The target is an NlpC/P60 domain-containing protein from Alphaproteobacteria, possibly a single domain of a longer chain.

Target sequence: MSHWSARYVGIPFADHGRDQMGCDCYGLVRLVYRHECGILLPDYQGYGSAEEHAEIAALISGAAAGPDWMPCPGDRPFDLVVFRRGRLATHVGVVVAPGVMLHMVEEDCAKVERIAGPWASRCIGSWRHRELAAS

The site takes in helical residues, including Trp4 and Arg34 to Cys37, the loop from Gly38 to Leu40, a patch at Pro77 and Phe78, and the tail from Glu131 onward. The binder is a 120-residue nanobody, numbered sequentially rather than by an antibody scheme.

Starting nanobody: DVQLVESGGGLVQPGGSLRLSCAASGDIFTPPRMGWYRQAPGKQRELVATILKFGTANYADSVKGRFTISRDNAKNTVYLQMNSLRPEDTAVYYCNAVLIVSRDALGQYWGQGTLVTVSS

Predicted complex (target, then binder):
Amino acid sequence: MSHWSARYVGIPFADHGRDQMGCDCYGLVRLVYRHECGILLPDYQGYGSAEEHAEIAALISGAAAGPDWMPCPGDRPFDLVVFRRGRLATHVGVVVAPGVMLHMVEEDCAKVERIAGPWASRCIGSWRHRELAAS
Amino acid sequence: DVQLVESGGGLVQPGGSLRLSCAASGDIFTPPRMGWYRQAPGKQRELVATILKFGTANYADSVKGRFTISRDNAKNTVYLQMNSLRPEDTAVYYCNAVLIVSRDALGQYWGQGTLVTVSS
Repeated sequence: MSHWSARYVGIPFADHGRDQMGCDCYGLVRLVYRHECGILLPDYQGYGSAEEHAEIAALISGAAAGPDWMPCPGDRPFDLVVFRRGRLATHVGVVVAPGVMLHMVEEDCAKVERIAGPWASRCIGSWRHRELAAS
Repeated sequence: DVQLVESGGGLVQPGGSLRLSCAASGDIFTPPRMGWYRQAPGKQRELVATILKFGTANYADSVKGRFTISRDNAKNTVYLQMNSLRPEDTAVYYCNAVLIVSRDALGQYWGQGTLVTVSS
């Protein structure tokens, strides 16, 4: 059983945050990928005060158009699950185990939660990073 | 000054086995990712296997079921157990480690390689 997710639980929400003192939704994903996978995901800090959904939309556009991400069932550690939260995809979590994600709860903190009920109904897809997939 | 030192290569008959080792030396933190790549004559270097610090492994399709990657984090050492070797596995095998070098940068480090020859 992996305990890697435990060190991230409780990191407070911080708009545009990218470290253990505070993260936003994508910032948490970026932190996890650097520390656990040795992968530097793109940093979209150039989006002024815009909401984080632009960063997630950029990630999805990269997955749809680029070589780094592959659609997947979302059942392995470090798979990303993406959720609709308005007219755009605006939320992302990192799979810890099948049906369970680590994600940042806006204006609260990072939590491990089941992908059930409202989260399951809002899920628009899951993606696996190419460097974590078979060739 | 990080160094990766491979060992365990050699000549083996088809169907045989070898175990490669690679130790990362230097004053370093546990690498988030280590792996093995190989390069056969006249071909590009290709991924063989990678392993994350908690044991999640990934394999090239050509070696699945025959090769097993593992690591010992206390020694910063990665291993490749190669079973059921075939002539097409003949290559120089390179160790790779990905390290966190700063808050915004990763470093990749490579060994000099160890030759594996599979022939009768």

All structures and binding effects here are computed, not measured. Each trial is compared with the best design so far, the incumbent. Initially that is the starting nanobody, for which the model finds no reliable placement on the target.

The first trial, Lys53His in CDR2, gives a worse predicted binder than the incumbent. A long, positive side chain becomes a shorter, mostly neutral ring, but neither design docks convincingly, so contacts cannot explain the loss.

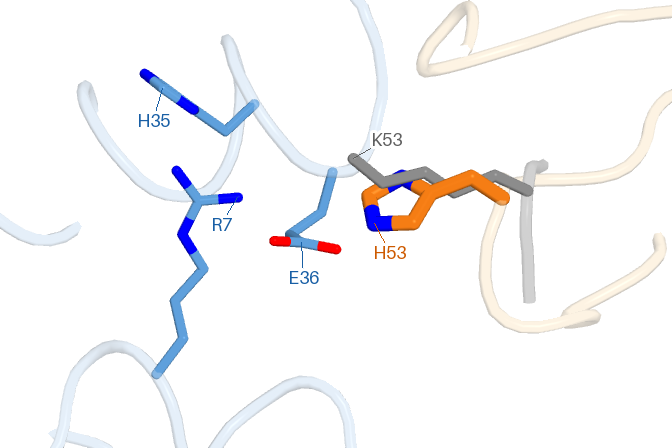
Lys53His near target Arg7, His35 and Glu36, with the old side chain in gray, the new in orange and target residues in blue. Here and below, any dashes link polar atoms that lie close in one sampled model; a bond that most other predictions lack is treated as absent in the text.

Leu106Tyr in CDR3 signals a possible loss of affinity. A branched aliphatic side chain gives way to a larger aromatic one, again with no dependable pose to interpret. The starting design stays.

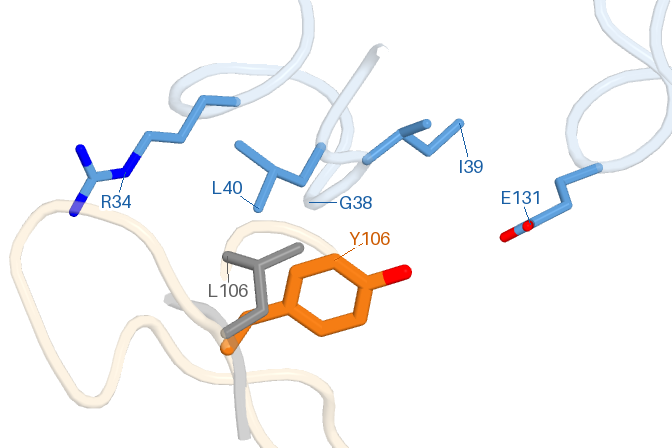
Leu106Tyr beside target Arg34, Gly38, Ile39, Leu40 and Glu131.

Thr56Ile in CDR2 appears, by calculation, to boost binding. A credible pose now emerges, with Ile56 resting against target Pro77 and Phe78. Isoleucine keeps threonine's branching but replaces its hydroxyl with hydrocarbon, which plausibly suits these two nonpolar rings. This variant becomes the incumbent.

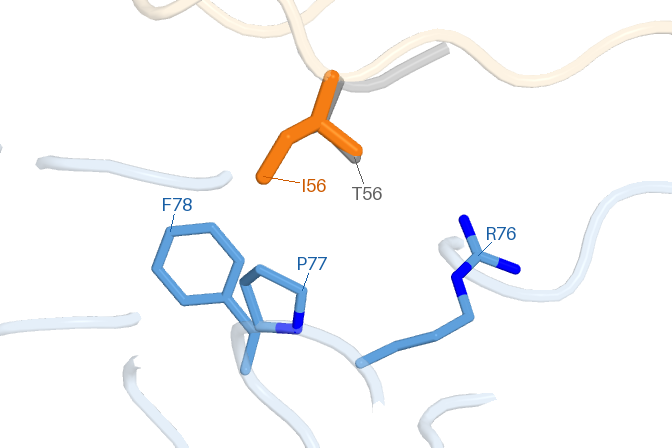
Thr56Ile beside target Arg76, Pro77 and Phe78.

The Leu52Asp variant is predicted to bind much less strongly. The binder's Leu52, in CDR2, lies against target Cys37 and Phe78, and with aspartate there the pose becomes uncertain. Burying a carboxylate against nonpolar groups means stripping away its water with little compensation, a likely reason to keep leucine.

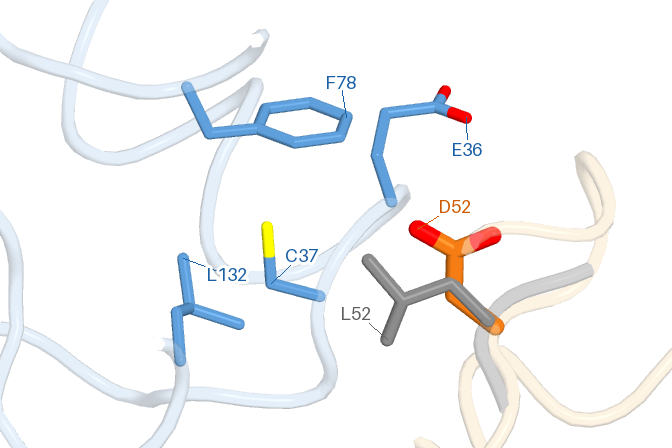
Leu52Asp, overlaid on the earlier pose, with target Glu36, Cys37, Phe78 and Leu132.

Arg33His + Phe54Tyr + Ser102Gly + Ala105Leu is likely a major setback, and no reliable pose survives. In the incumbent, CDR1's Arg33 hydrogen-bonds to the backbone of target Gly38 and forms a salt bridge with target Glu131, a double role that histidine is poorly equipped to fill. The binder's Phe54 meets target Trp4, while its Ser102 and Ala105 only graze target Arg34 and Leu40, respectively. Losing the arginine is a reasonable suspect, but four simultaneous substitutions cannot establish that.

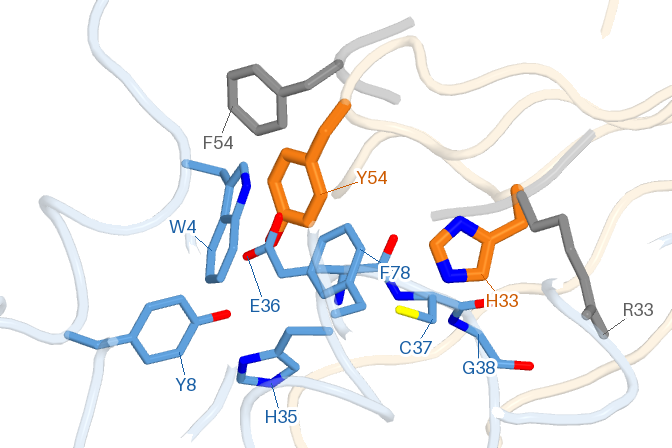
Arg33His and Phe54Tyr, overlaid on the earlier pose, with target residues including Trp4, Glu36, Gly38 and Phe78.

For Arg33Pro + Leu52Ile + Asn58Ile + Leu106Thr, predicted binding strength shrinks sharply, and the placement is again unresolved. Proline cannot supply Arg33's charge or hydrogen bonds, isoleucine reshapes position 52, and Ile58 cannot reproduce Asn58's hydrogen bond to target Arg76. Threonine also offers less nonpolar surface than Leu106, which covers target Gly38, Ile39 and Leu40. Any of these could contribute, and none is kept.

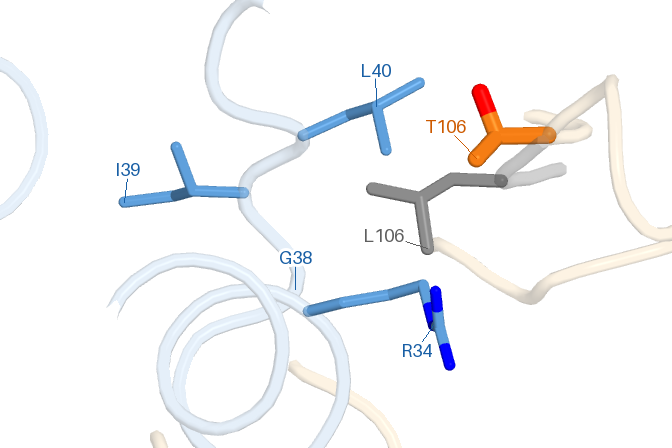
Leu106Thr, overlaid on the earlier pose, with target Arg34, Gly38, Ile39 and Leu40.

Phe54Ser in CDR2 makes a far better predicted binder than the incumbent. Both side chains touch target Trp4, so the contacts alone do not account for the gain. One inference is that space is limited here, and serine lets the loop settle where a phenyl ring crowds it. An aromatic neighbor does not always call for an aromatic partner. Ser54 joins Ile56 in the new incumbent.

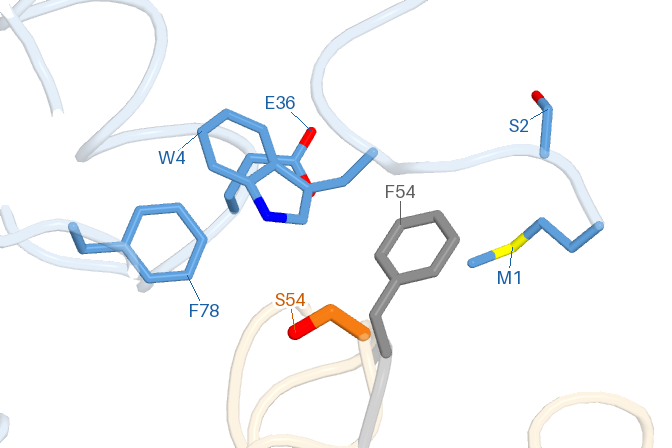
Phe54Ser with target Met1, Ser2, Trp4, Glu36 and Phe78.

Thr50Lys + Leu52Trp + Ile56Leu + Arg103Tyr points to a possible drop in affinity. Lys50 adds a hydrogen bond to the backbone of target Glu131, Trp52 adds one to that of target Cys37, and the binder's Lys53 gains a salt bridge with target Glu36. However, position 52 loses target Phe78, position 56 loses target Pro77, and Tyr103 merely brushes target Arg34, where Arg103 had a backbone hydrogen bond. The binder's Arg33 and Ile100 also give up their contacts with target Gly38 and Arg34, respectively. The new interactions seem not to repay those displaced, so the incumbent stands.

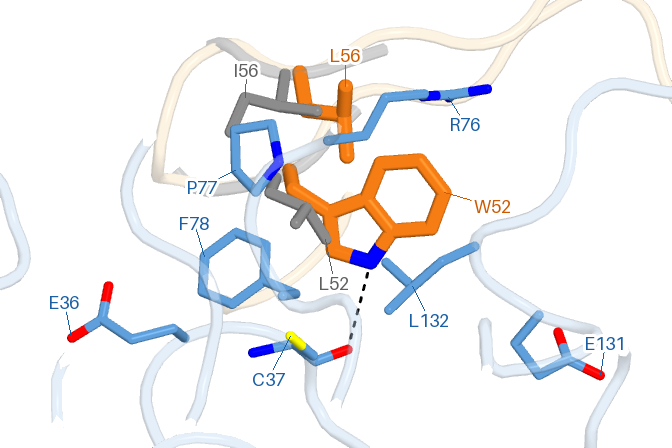
Leu52Trp and Ile56Leu with target residues including Cys37, Pro77, Phe78, Glu131 and Leu132.

Thr30Ile in CDR1 appears neutral in the model. Neither side chain makes lasting contact with the target, so the extra hydrocarbon presumably has nothing to cover, unlike the same exchange at position 56. The binder retains Thr30.

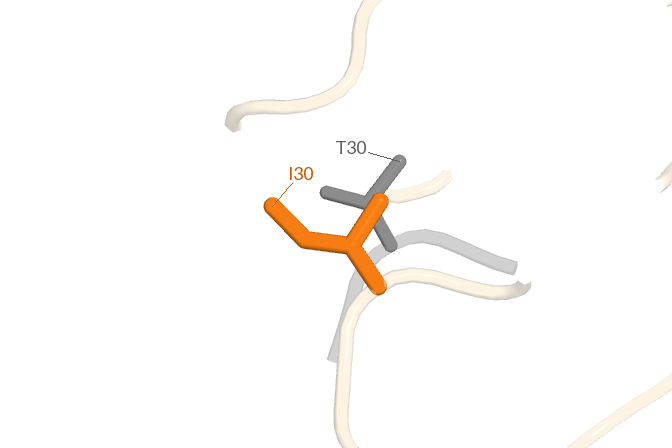
Thr30Ile, with no target residue close enough to be drawn.

The Tyr59His + Val98Thr + Arg103Lys + Leu106Phe variant probably binds far less strongly, and it lacks a trustworthy pose. The binder's Tyr59 only skims target Ala134, and lysine preserves the charge at 103. Threonine, though, introduces a hydroxyl where Val98 meets target Gly38, and phenylalanine adds bulk over the same loop. Their separate effects cannot be read here, and the set is dropped.

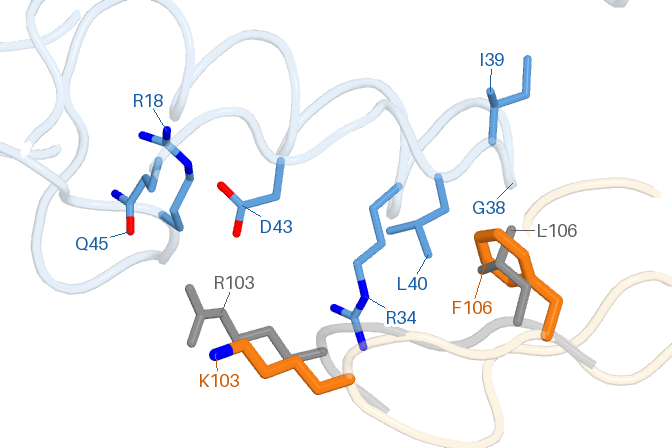
Leu106Phe and Arg103Lys with target residues including Arg34, Gly38, Ile39, Leu40 and Asp43.

Leu52Val + Asn58Ile + Ser102Gly + Ala105Leu is likely a setback. The shorter Val52 still reaches target Cys37 but no longer Phe78 or Leu132. The binder's Asn58, by now hydrogen-bonded to the backbone of target Leu132, becomes an isoleucine that simply leans on that residue. Gly102 gains a backbone hydrogen bond to target Arg34, but the binder's Ile100 loses its contact there, and Leu105 hardly engages target Leu40 despite its size. Thinner packing may explain the result, and the incumbent remains.

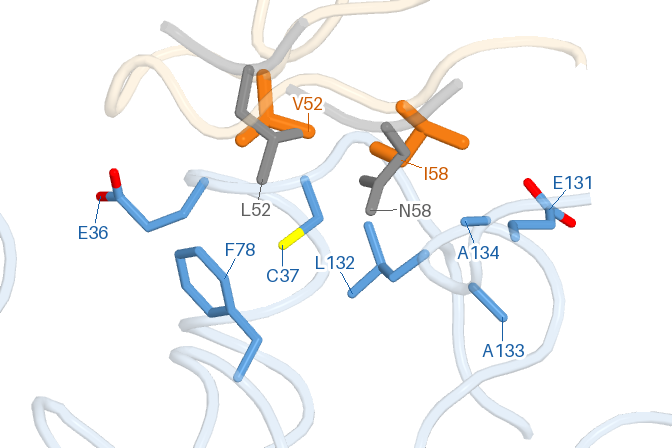
Asn58Ile and Leu52Val with target residues including Cys37, Phe78 and Leu132.

With Phe29Ser + Val98Ile + Val101Ile + Gln108Asn, predicted binding strength grows. Only position 98, in CDR3, steadily touches the target, meeting Gly38 both before and after. Isoleucine may fill the space over that glycine better, while the other substitutions could influence loop shape. The contacts do not single out a cause, and all four pass into the new incumbent.

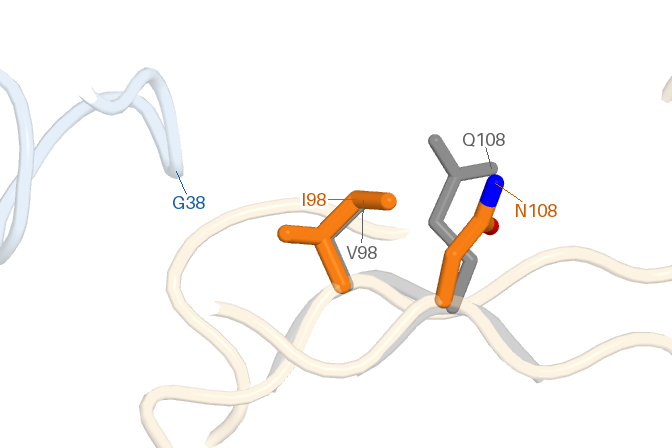
Val98Ile and Gln108Asn with target Gly38.

Ser54Arg yields a worse predicted binder than the incumbent. Arginine still contacts target Trp4 but gains no salt bridge for its charge. Serine has now outperformed both phenylalanine and arginine, which suggests that small size matters here, and it stays.

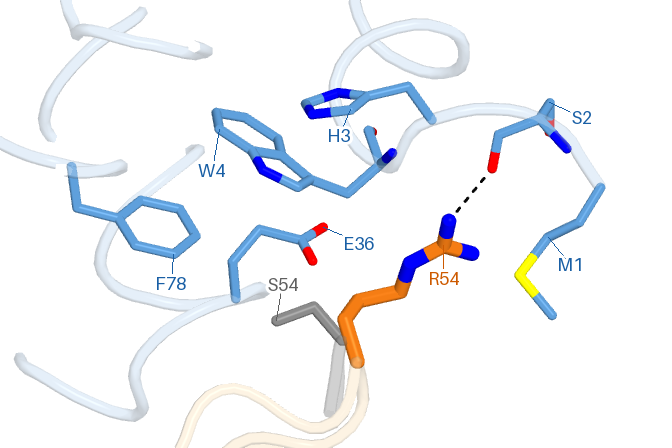
Ser54Arg with target residues including His3, Trp4, Glu36 and Phe78.

Leu106Asn brings a possible affinity loss. Leucine sits firmly on target Gly38, Ile39 and Leu40, whereas the polar asparagine makes only glancing contact with them and with target Arg34. The binder's Pro32 and Ser102 pick up contacts, but its Arg33 loses the hydrogen bond to target Gly38, and its Asp104 loses a salt bridge with target Arg30. Leucine, which is retained, may therefore help hold the surrounding polar pairs in position.

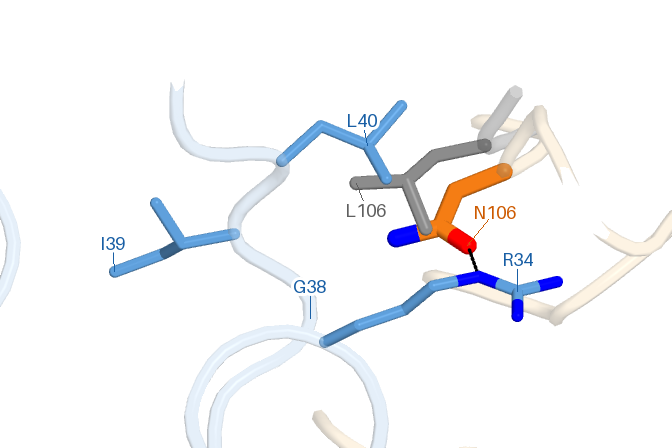
Leu106Asn with target Arg34, Gly38, Ile39 and Leu40.

Pro32Asp + Leu52Val + Ile56Val + Arg103Ile appears to compromise modelled binding severely, leaving no credible pose. The binder's Pro32 rests on target Glu36 and Gly38, so aspartate would put one negative charge near another. The two valines trim the side chains that cover target Phe78. Arg103's hydrogen bonds to target Arg30 and Arg34 involve backbone, making the effect of isoleucine harder to judge. The whole set is discarded.

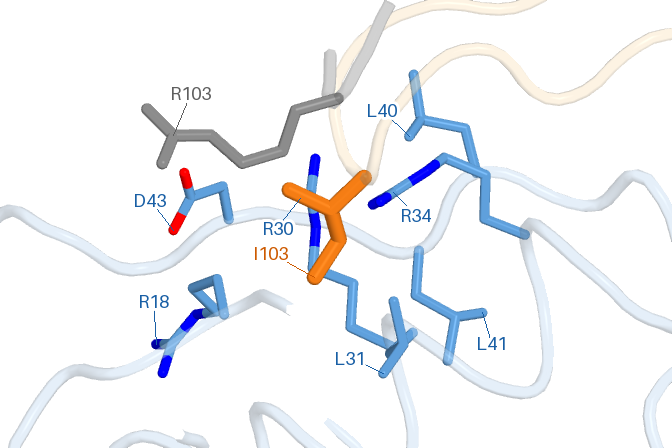
Arg103Ile, overlaid on the earlier pose, with target residues including Arg30, Arg34 and Asp43.

The Arg33Ile + Leu52Ser + Asp104Glu + Leu106Tyr variant is expected to bind much less strongly, and it too fails to dock reliably. Isoleucine cannot pair with target Glu131, serine gives up most of the nonpolar surface at 52, and tyrosine enlarges 106. Glutamate keeps the charge that pairs with target Arg30 but extends it, with target Asp43 already nearby. No single cause can be assigned, and the incumbent holds.

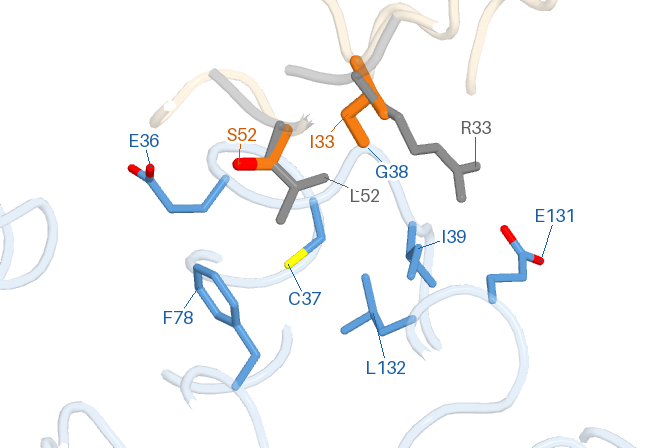
Arg33Ile and Leu52Ser, overlaid on the earlier pose, with target residues including Cys37, Gly38, Phe78 and Glu131.

Leu106Phe on its own is likely a large step backward. The ring keeps leucine's contacts with target Gly38, Ile39 and Leu40 and even adds target Arg34, so lost contacts are not the explanation. Since tyrosine and asparagine also fared worse as single substitutions, the position seems to need leucine's shape as well as its nonpolar character. Leucine stays.

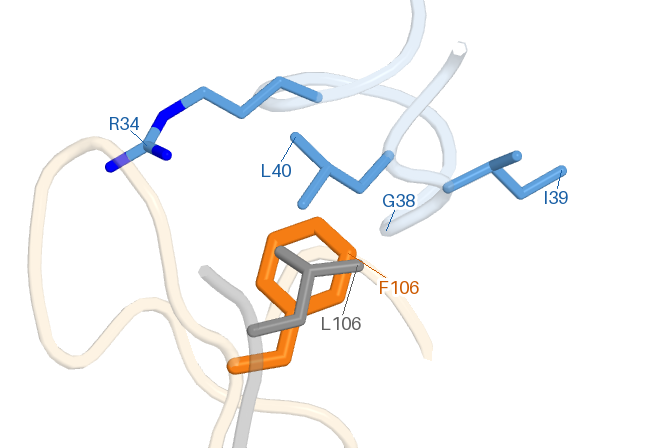
Leu106Phe with target Arg34, Gly38, Ile39 and Leu40.

For Leu52Met + Ser102Pro + Arg103Leu + Asp104Asn, predicted binding strength falls steeply. Met52 keeps target Cys37 and Leu132 but misses Phe78, and the binder's Ser54 leaves target Trp4. Pro102 and Leu103 make no steady contact, and the neutral Asn104 forfeits the salt bridge to target Arg30. New backbone hydrogen bonds from the binder's Ile101 and Ala105 to target Arg34 apparently cannot compensate, and the variant is set aside.

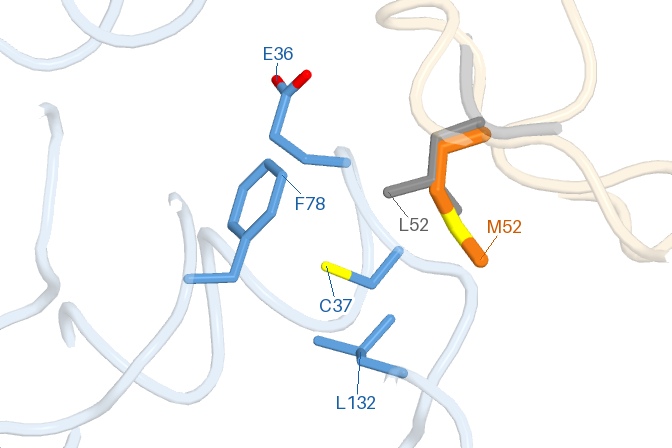
Leu52Met with target Glu36, Cys37, Phe78 and Leu132.

The best design overall thus carries Phe29Ser + Phe54Ser + Thr56Ile + Val98Ile + Val101Ile + Gln108Asn. It is predicted to bind far better than the start, with moderate confidence in its interface.

Final nanobody: DVQLVESGGGLVQPGGSLRLSCAASGDISTPPRMGWYRQAPGKQRELVATILKSGIANYADSVKGRFTISRDNAKNTVYLQMNSLRPEDTAVYYCNAILIISRDALGNYWGQGTLVTVSS

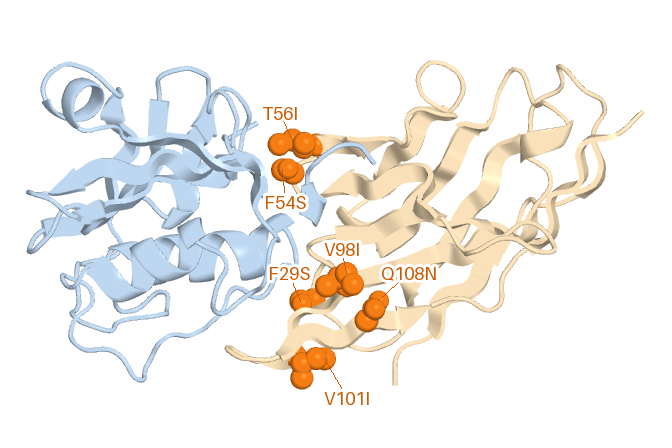
The final complex, with the target in pale blue, the binder in pale orange and side chains that differ from the start as orange spheres.

The predictions favor closely fitting aliphatic side chains on two target patches. The binder's Leu52 and Ile56 cover the one formed by Cys37, Pro77, Phe78 and Leu132, while its Leu106 and Ile98 meet the loop beginning at Gly38. Beside target Trp4, they favor a small residue such as serine at binder position 54. Single substitutions support the choices at 52, 54, 56 and 106.

Less directly, they favor keeping the binder's Arg33 paired with target Glu131 and Gly38, Asp104 with target Arg30, and the backbone hydrogen bonds at Arg103, since these positions were only changed in groups. The binder's Pro32, Lys53 and Ile100 complete the interface along target Arg34 to Gly38. The changes to avoid, on these predictions, are a negative charge at binder position 52, bulk at 54, an aromatic or polar residue at 106, and new contacts gained at the expense of the existing packing.